User: The target is a helix-turn-helix transcriptional regulator from Escherichia coli.

Target sequence: DVYKRQLLNSVCKVMEPLLLGHQLVSQIRKKIFFYILEETDKEIFKRLINNNLPKHRQVYKIAYLLSRIHEIEPLVYSLSVSTDITFTEKIKKIIESDLSRNWKLMDLRDILHMSEVSIRKKLEKENNNFNALVLDIRMHHAAKMITSTEKHINSIAYDVGYTSTSYFIRNFKSYFGITPKQFSLKVKRNN

Starting minibinder: MSEKEKNEIKIAILEGMIAFLEEAIATLEYLVKEYPDEAWLKVLLHQAKYLYKSAMRNYRHALSK

The predicted pose of the binder on its target:
């Protein structure tokens, strides 16, 4: 919204040399990326790239920056029209628009006006599987919510499409190797 | 803003994200091996890989334009 508009206007100003000249494209692209980062993000990112600290001390920087990537990713999507994205990204956006829904291929069939076979084939061409994609999306959104919100685990389970908190906990543990509560205790203690 | 300008901004953002994610994945893979009892590191590794796959897919698509 307002922040994204101001950020994009600033990026356009940095882009002017790219549009007029063309000799230093990679340097201009790095300037654009750093323009979308907040000042604290820039310093953390620079220190991680330089790798001057032992790797075990870098984990908190990584966790922080992963949460920032979640905040930057929507900007990439806002720069794309719906026809200028991959089929997997199109499916991902549809699922994410109503994450709590019990998504099935027939729902996509109806939304996309495509047969279930065609949907499967297009996903397979991009090395994806519908059920695996839904699971990936649900689990990673759940992990994001644990790190970025104060929601109770049962609310998170509902928000990512589970009607049973116990099923959510089992799937999260199977997928990640620890329970949502165990993960929450580790990431919140280290913030 | 033209479609060319939008695509250049996308490429710039994706390149920065990919650079970070590659470093994050390498570091997390090392740490998971060194500290196998710290299972929460596997969640961070999975998240980094998930984001990396998405960023790479978008990047390759943007470069094809």
């Amino acid at each position: 919204d307002v922040y994204k508009r101001q950020l994009l206007n600033s990026v356009c100003k940095v882009m002017e040399p790219l549009l007029l000249g063309h000799q230093l494209v990679s340097q201009i692209r790095k300037k654009i990326f750093f323009y979308i980062l907040e000042e604290t993000d820039k310093e953390i990112f620079k220190r991680l790239i330089n790798n001057n600290l032992p790797k075990h001390r870098q984990v908190y920087k990584i966790a922080y920056l992963l949460s920032r990537i979640h905040e930057i990713e929507p900007l990439v999507y806002s720069l794309s029209v719906s026809t200028d994205i991959t089929f997997t990204e199109k499916i991902k956006k549809i699922i994410e628009s109503d994450l709590s829904r019990n998504w099935k291929l027939m729902d996509l069939r109806d939304i996309l006006h495509m047969s279930e076979v065609s949907i499967r084939k297009k996903l397979e061409k991009e090395n994806n599987n519908f059920n695996a994609l839904v699971l990936d999306i649900r689990m990673h959104h759940a992990a994001k919510m644990i790190t970025s919100t104060e929601k109770h685990i049962n609310s998170i389970a509902y928000d990512v499409g589970y009607t049973s908190t116990s099923y959510f906990i089992r799937n999260f543990k199977s997928y990640f190797g620890i329970t949502p509560k165990q993960f929450s205790l580790k990431v919140k203690r280290n913030n | 803003m033209s479609e060319k300008e939008k695509n250049e901004i996308k490429i710039a953002i994706l390149e920065g994200m990919i650079a970070f994610l590659e470093e994050a994945i390498a570091t997390l893979e090392y740490l998971v091996k060194e500290y196998p009892d710290e299972a929460w590191l596997k969640v961070l590794l999975h998240q980094a890989k998930y984001l990396y796959k998405s960023a790479m897919r978008n990047y390759r698509h943007a470069l094809s334009k």

Every structure and outcome here reflects a computed view of the interface, not a laboratory measurement.

What does the first step, p.Phe20Glu + p.Gln47Met, do to the binder?

Reply: It comes out behind in the prediction, so the starting design remains the template. Binder Phe20, in helix 1, lies against target Phe45, Leu48, Leu65, Leu66 and Ile69. Glutamate keeps only Leu65 of these and meets Phe33 and Phe34, plausibly a poor setting for a charge in this pose. Binder Met47, in helix 2, retains glutamine's contacts with target His140 and Ala143.

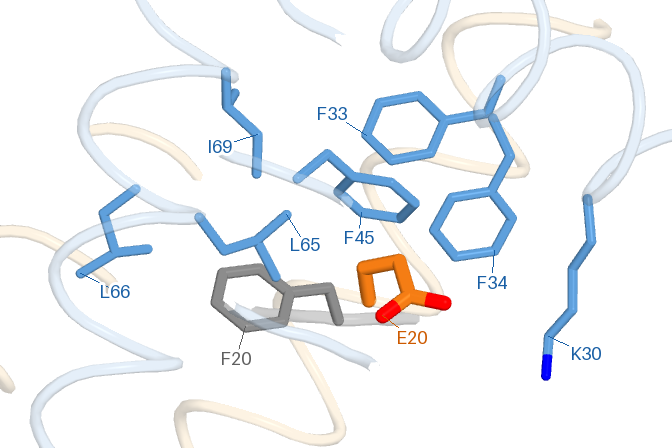
The p.Phe20Glu site, with the old side chain gray, the new one orange and target residues, including Phe33, Phe45 and Leu65, blue. The close-ups each come from a single predicted structure, whose polar contacts are dashed; only those that persist from model to model count as bonds in the text.

User: What about p.Leu28Ile + p.Ala48Trp + p.Tyr50Phe?

Reply: This is a predicted gain and becomes the template. In helix 2, binder Ala48 touches only target Leu66, whereas tryptophan spans Leu65, Arg68, Ile69 and Ile72. Binder Phe50 keeps target Lys92, Asp136 and His140 and adds Ile137, while binder residue 28 moves from target Ile62 to Leu65. The broad indole may fill space that alanine cannot, but the whole pose shifts and no substitution is isolated.

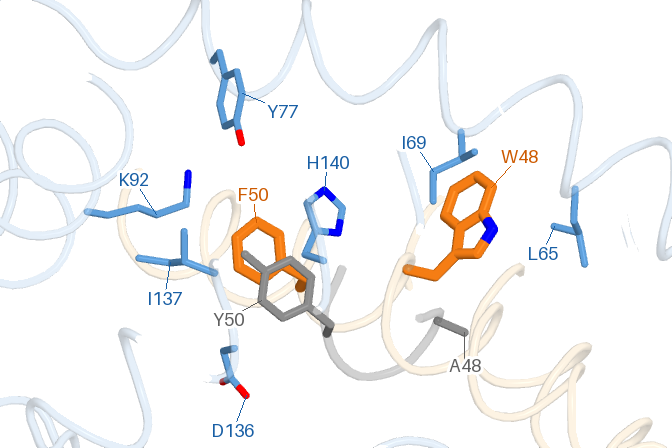
The p.Tyr50Phe + p.Ala48Trp sites with target Leu65, Ile69, Lys92 and His140.

User: How does p.Lys10Ile + p.Lys42Val + p.Val43Asn fare?

Reply: It is a large predicted loss, and the binder cannot be placed reliably. In the template, binder Val43 in helix 2 sits against target Phe176, Ile178 and Phe183, a nonpolar patch that probably suits asparagine poorly. Binder Lys10 hydrogen-bonds to the backbone of target Leu79, which an isoleucine side chain cannot do. Binder Lys42 only grazes the target.

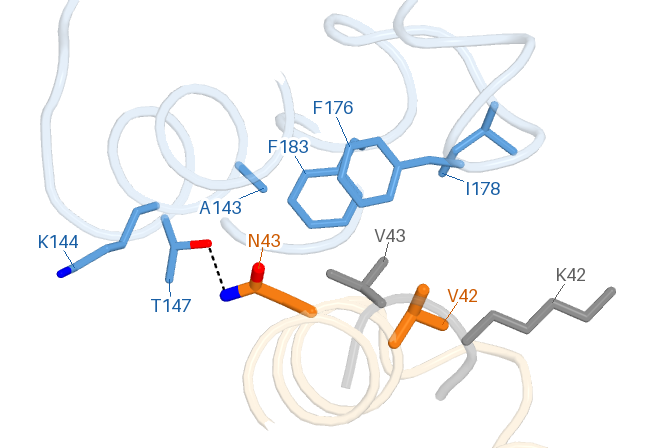
The p.Val43Asn + p.Lys42Val sites with target Phe176, Ile178 and Phe183.

User: And p.Ile9Tyr + p.Ile13Val + p.Phe50His?

Reply: Predicted affinity is far lower, with no dependable structure to show new contacts. In the template's helix 1, Ile9 touches target Met15 and Leu18, and binder Ile13 touches target Leu79. Resizing both may spoil that fit, and the more polar histidine may poorly replace binder Phe50 beside target Ile137.

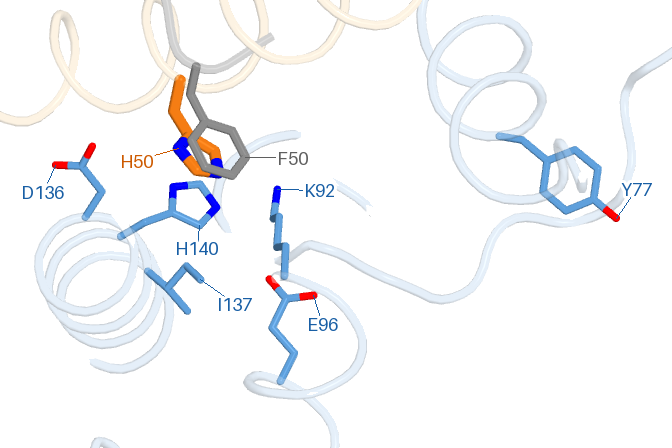
The p.Phe50His site with target Lys92, Asp136, Ile137 and His140.

User: What happens with p.Phe50Pro + p.Arg57Tyr + p.Lys65Glu?

Reply: It is expected to be a much weaker binder, and its placement is uncertain. Proline removes the ring at position 50 and probably disturbs helix 2. The other substitutions remove positive charges that form salt bridges in the template, from binder Arg57 to target Glu89 and from binder Lys65 to target Asp84.

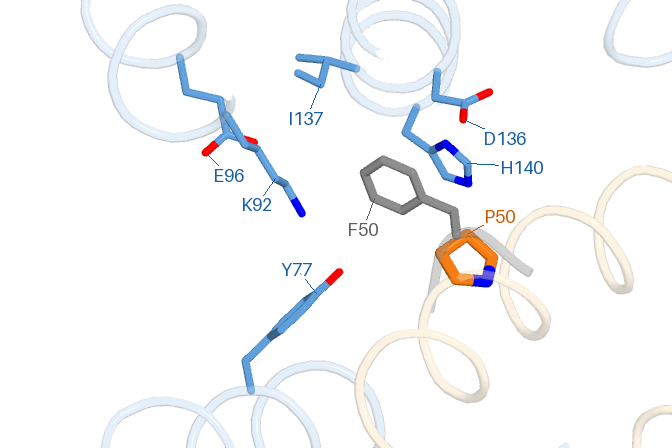
The p.Phe50Pro site with target Lys92, Asp136, Ile137 and His140.

User: What does p.Glu23Tyr + p.Gln47Met give?

Reply: The variant is predicted to bind more tightly, and both substitutions enter the template. In helix 1, binder residue 23 trades target Phe45 for Ile49. Binder Met47 keeps target Ile69 and Ala143 and exchanges His140 for Lys144. Both new side chains are less polar, which may suit these partly hydrophobic surfaces. Met47 also appears in the losing first step, so its own contribution is unclear.

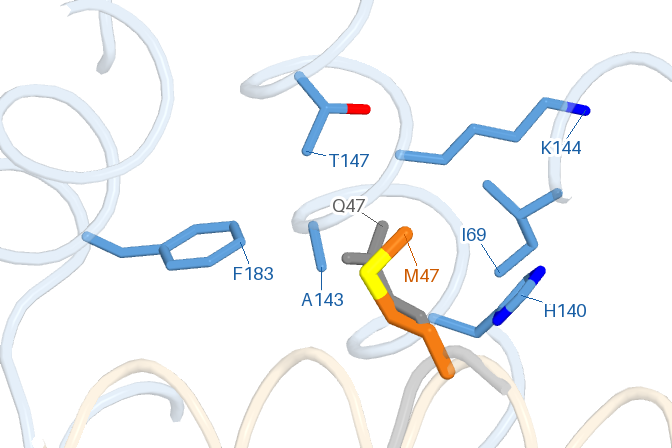
The p.Gln47Met site with target Ile69, His140, Ala143 and Lys144.

User: How about p.Phe20Leu + p.Tyr30Phe + p.Phe50Ile?

Reply: That falls far behind in the prediction, without a trustworthy pose. Template Phe20 rests on target Ile72, while binder Tyr30 only brushes target Asn51. At binder position 50, branched isoleucine may fit less well than a flat ring against target Ile137 and His140, although the other changes could also contribute.

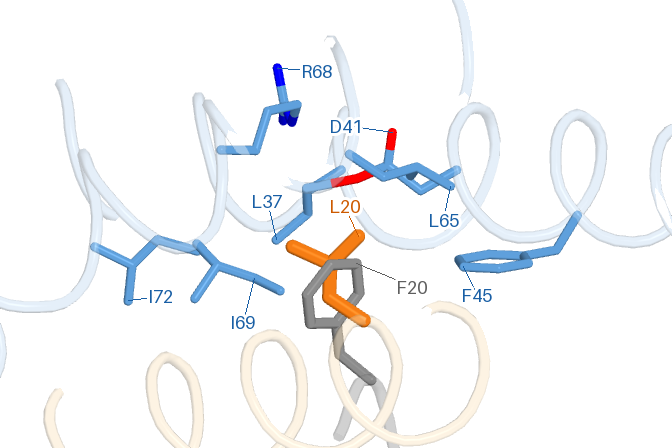
The p.Phe20Leu site with target Phe45, Arg68, Ile69 and Ile72.

User: And p.His46Lys + p.Phe50Ser?

Reply: Predicted binding is much weaker, and no reliable arrangement emerges. Both substitutions remove rings from helix 2: binder His46 lies against target Tyr175 and Phe176, and binder Phe50 reaches from target Lys92 to His140. Serine is probably too small to cover that surface.

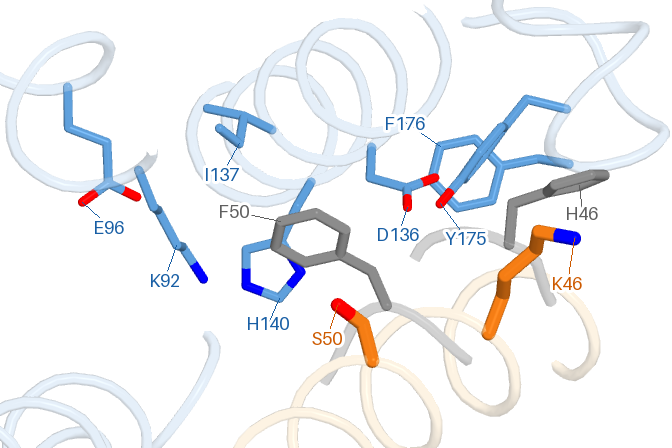
The p.Phe50Ser + p.His46Lys sites with target Ile137, His140, Tyr175 and Phe176.

User: What comes of p.Leu14Phe + p.Trp40Phe + p.Leu51Gly?

Reply: A large predicted loss. Binder Leu51 contacts target Ile69, Glu73 and His140, whereas glycine merely skims Val76, probably leaving a gap and loosening helix 2. Binder Phe40 keeps most of tryptophan's partners but loses target Asn190, and binder residue 14 stays on target Leu79. Glycine is the likeliest cause, though it is not tested alone.

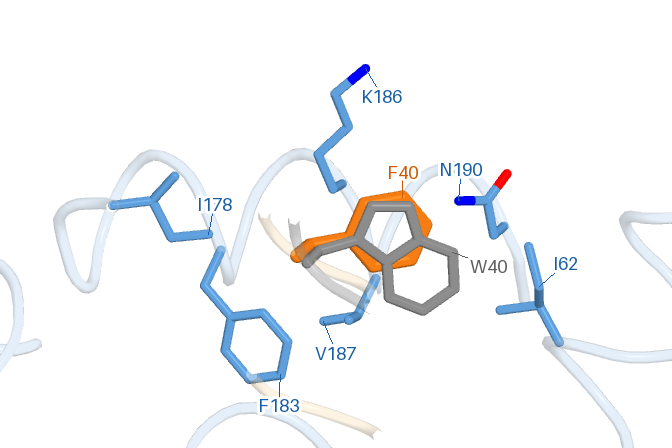
The p.Trp40Phe site with target Ile62, Phe183, Val187 and Asn190.

User: How does p.Leu21Val + p.Ala39Ser + p.Lys65Leu compare?

Reply: Its predicted affinity is lower than the template's. Leucine at the binder's C-terminus gives up lysine's salt bridge to target Asp84, a plausible cost. Binder positions 21 and 39 have only marginal contact before and after. Elsewhere, binder Tyr23 loses target Ile49, and binder Leu51 moves from target His140 toward Ile72 and Val76.

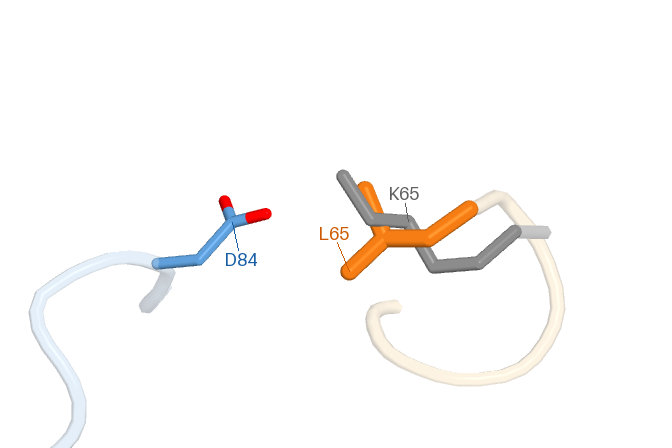
The p.Lys65Leu site with target Asp84.

User: What about p.Ala19Pro + p.Tyr23Phe + p.Ile28Ser?

Reply: Predicted affinity is essentially unchanged, so the template stays. Binder residue 19 has no persistent target contact either way. Binder residue 23 switches from target Ile49 to Phe45, and binder Ser28 largely lets go of target Leu65. New contacts elsewhere may compensate, but they do not explain why helix 1 tolerates a proline.

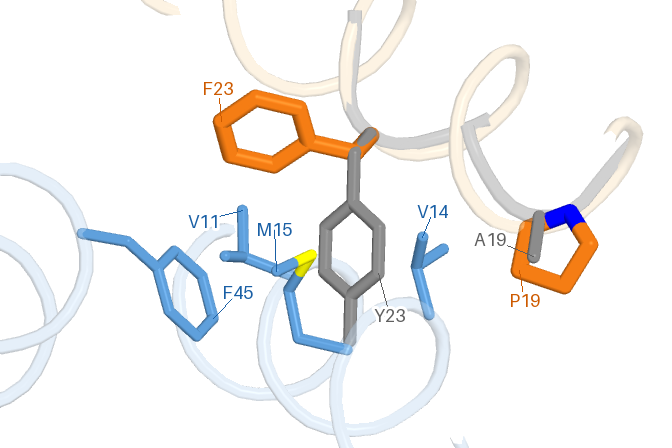
The p.Tyr23Phe + p.Ala19Pro sites with target Val11, Val14, Met15 and Phe45, the old binder superimposed on the new pose.

User: And p.Phe20Glu + p.Ile28Leu + p.Phe50Tyr?

Reply: This comes out ahead in the prediction and becomes the template. Where binder Phe20 touches only target Ile72, glutamate adds a salt bridge to target Arg68, a hydrogen bond to target Tyr35 and contact with Phe45. It lacks those polar partners in the first step, so the shifted pose may be what accommodates it. Restored binder Tyr50 keeps the ring's contacts and hydrogen-bonds to target Glu96, while restored binder Leu28 stays on target Leu65. Their separate contributions are unresolved.

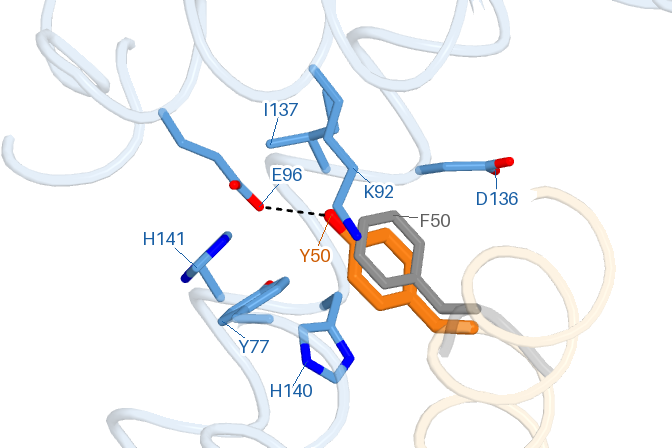
The p.Phe50Tyr site with target Lys92, Glu96, Ile137 and His140.

User: What does p.Leu21Met + p.Leu31Glu + p.Tyr50Met do?

Reply: It is predicted to bind far more weakly, with its position unresolved. Methionine at binder position 50 offers neither the ring nor the hydroxyl that reaches target Glu96. In helix 1, template Leu21 and Leu31 touch target Ile72 and Gln58 respectively, and altering them may add to the cost.

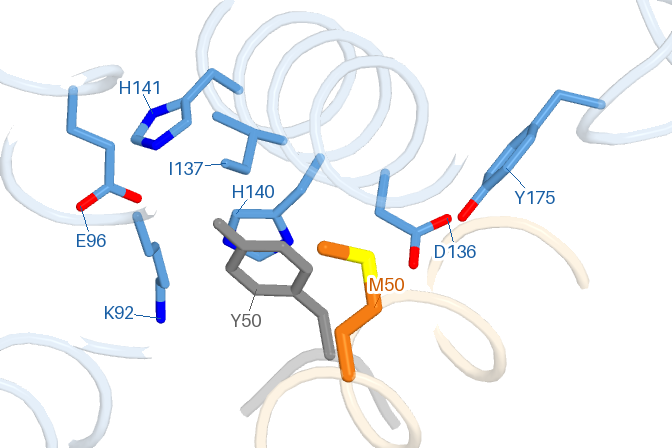
The p.Tyr50Met site with target Lys92, Glu96 and His140, the variant superimposed on the earlier design's pose.

User: How does p.Ile9Met + p.His46Asp + p.Arg57Pro fare?

Reply: The predicted loss is large. Proline removes binder Arg57's salt bridge to target Glu89 and its contact with Thr88, and may distort helix 2. Binder Met9 loses isoleucine's hold on target Ser10, Val11 and Val14, while binder Asp46 still meets target Phe176. The pose shifts, and binder Glu20 loses its hydrogen bond to target Tyr35.

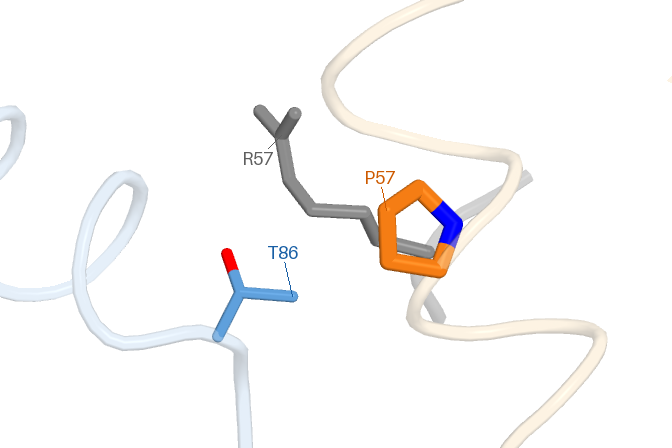
The p.Arg57Pro site with target Thr86, the old binder superimposed on the new pose.

User: What happens with p.Thr27Val + p.Trp48Tyr?

Reply: It comes out far behind in the prediction. Binder Tyr48 hydrogen-bonds to the backbone of target Leu65 and Ile69, but no longer reaches Arg68 or Ile72 as tryptophan does. Binder residue 27 stays on target Ile49. This suggests that the indole's breadth matters more than the new hydrogen bonds, though valine could share the blame.

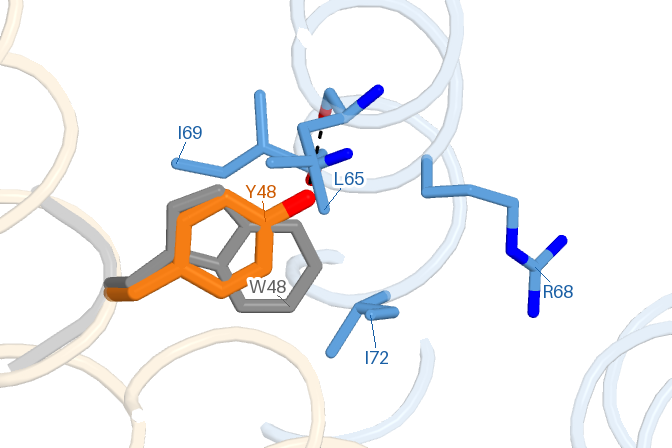
The p.Trp48Tyr site with target Leu65, Arg68, Ile69 and Ile72.

User: And p.Leu28Pro + p.Val43Phe + p.Met47Gly?

Reply: This is expected to be a far weaker binder, and it cannot be positioned with confidence. Glycine removes binder Met47's side chain, which touches target Ile69, His140, Ala143, Lys144 and Thr147. Phenylalanine may crowd binder Val43's site, while proline and glycine could each destabilize a helix.

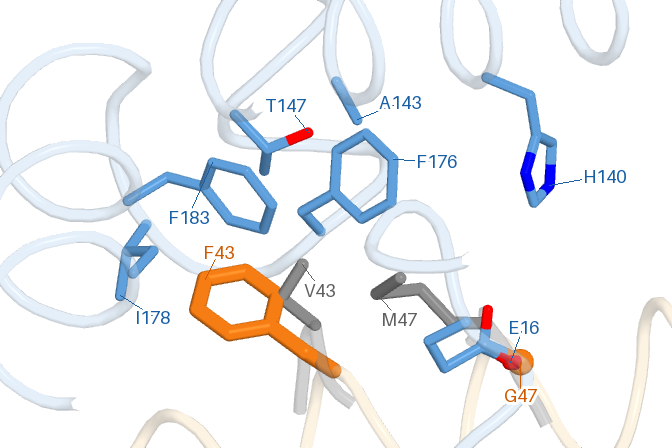
The p.Met47Gly + p.Val43Phe sites with target His140, Ala143, Phe176 and Phe183.

User: Which design is best overall, and what does this target want from a binder?

Reply: The template from step twelve is best, with far higher predicted affinity than the start. Its net changes are p.Phe20Glu + p.Glu23Tyr + p.Gln47Met + p.Ala48Trp.

Final sequence: MSEKEKNEIKIAILEGMIAELEYAIATLEYLVKEYPDEAWLKVLLHMWKYLYKSAMRNYRHALSK

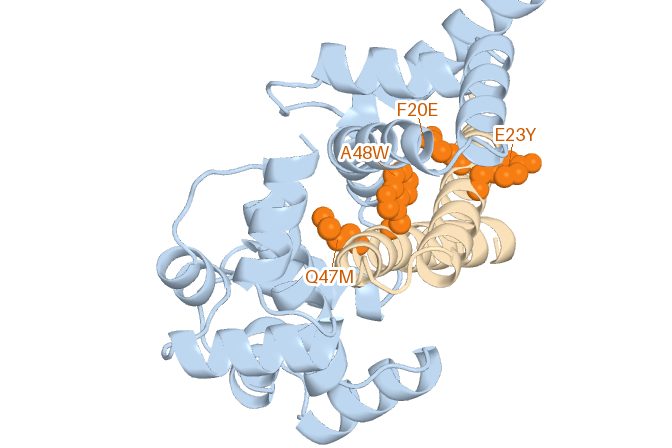
The whole final complex, with the target pale blue, the binder pale orange and side chains that differ from the start as orange spheres.

Because substitutions come in groups, preferences at single positions are inferences. The predictions favor a broad, largely hydrophobic face on binder helix 2: Trp48 across target Leu65 to Ile72, compact Val43 against target Phe176 and Phe183, and binder Trp40, Met47 and Leu51 filling in around them. Binder position 50 appears to need phenylalanine or tyrosine, the latter able to reach target Glu96.

They also favor charges with partners: binder Glu20 with target Arg68, binder Arg57 with target Glu89, and binder Lys65 with target Asp84. Along binder helix 1, Ile9, Ile13 and Tyr23 cover nonpolar patches. The predictions disfavor combinations that shrink the central side chains, make position 43 polar or bulky, remove the C-terminal salt bridges, or put proline or glycine on the contact face of helix 2.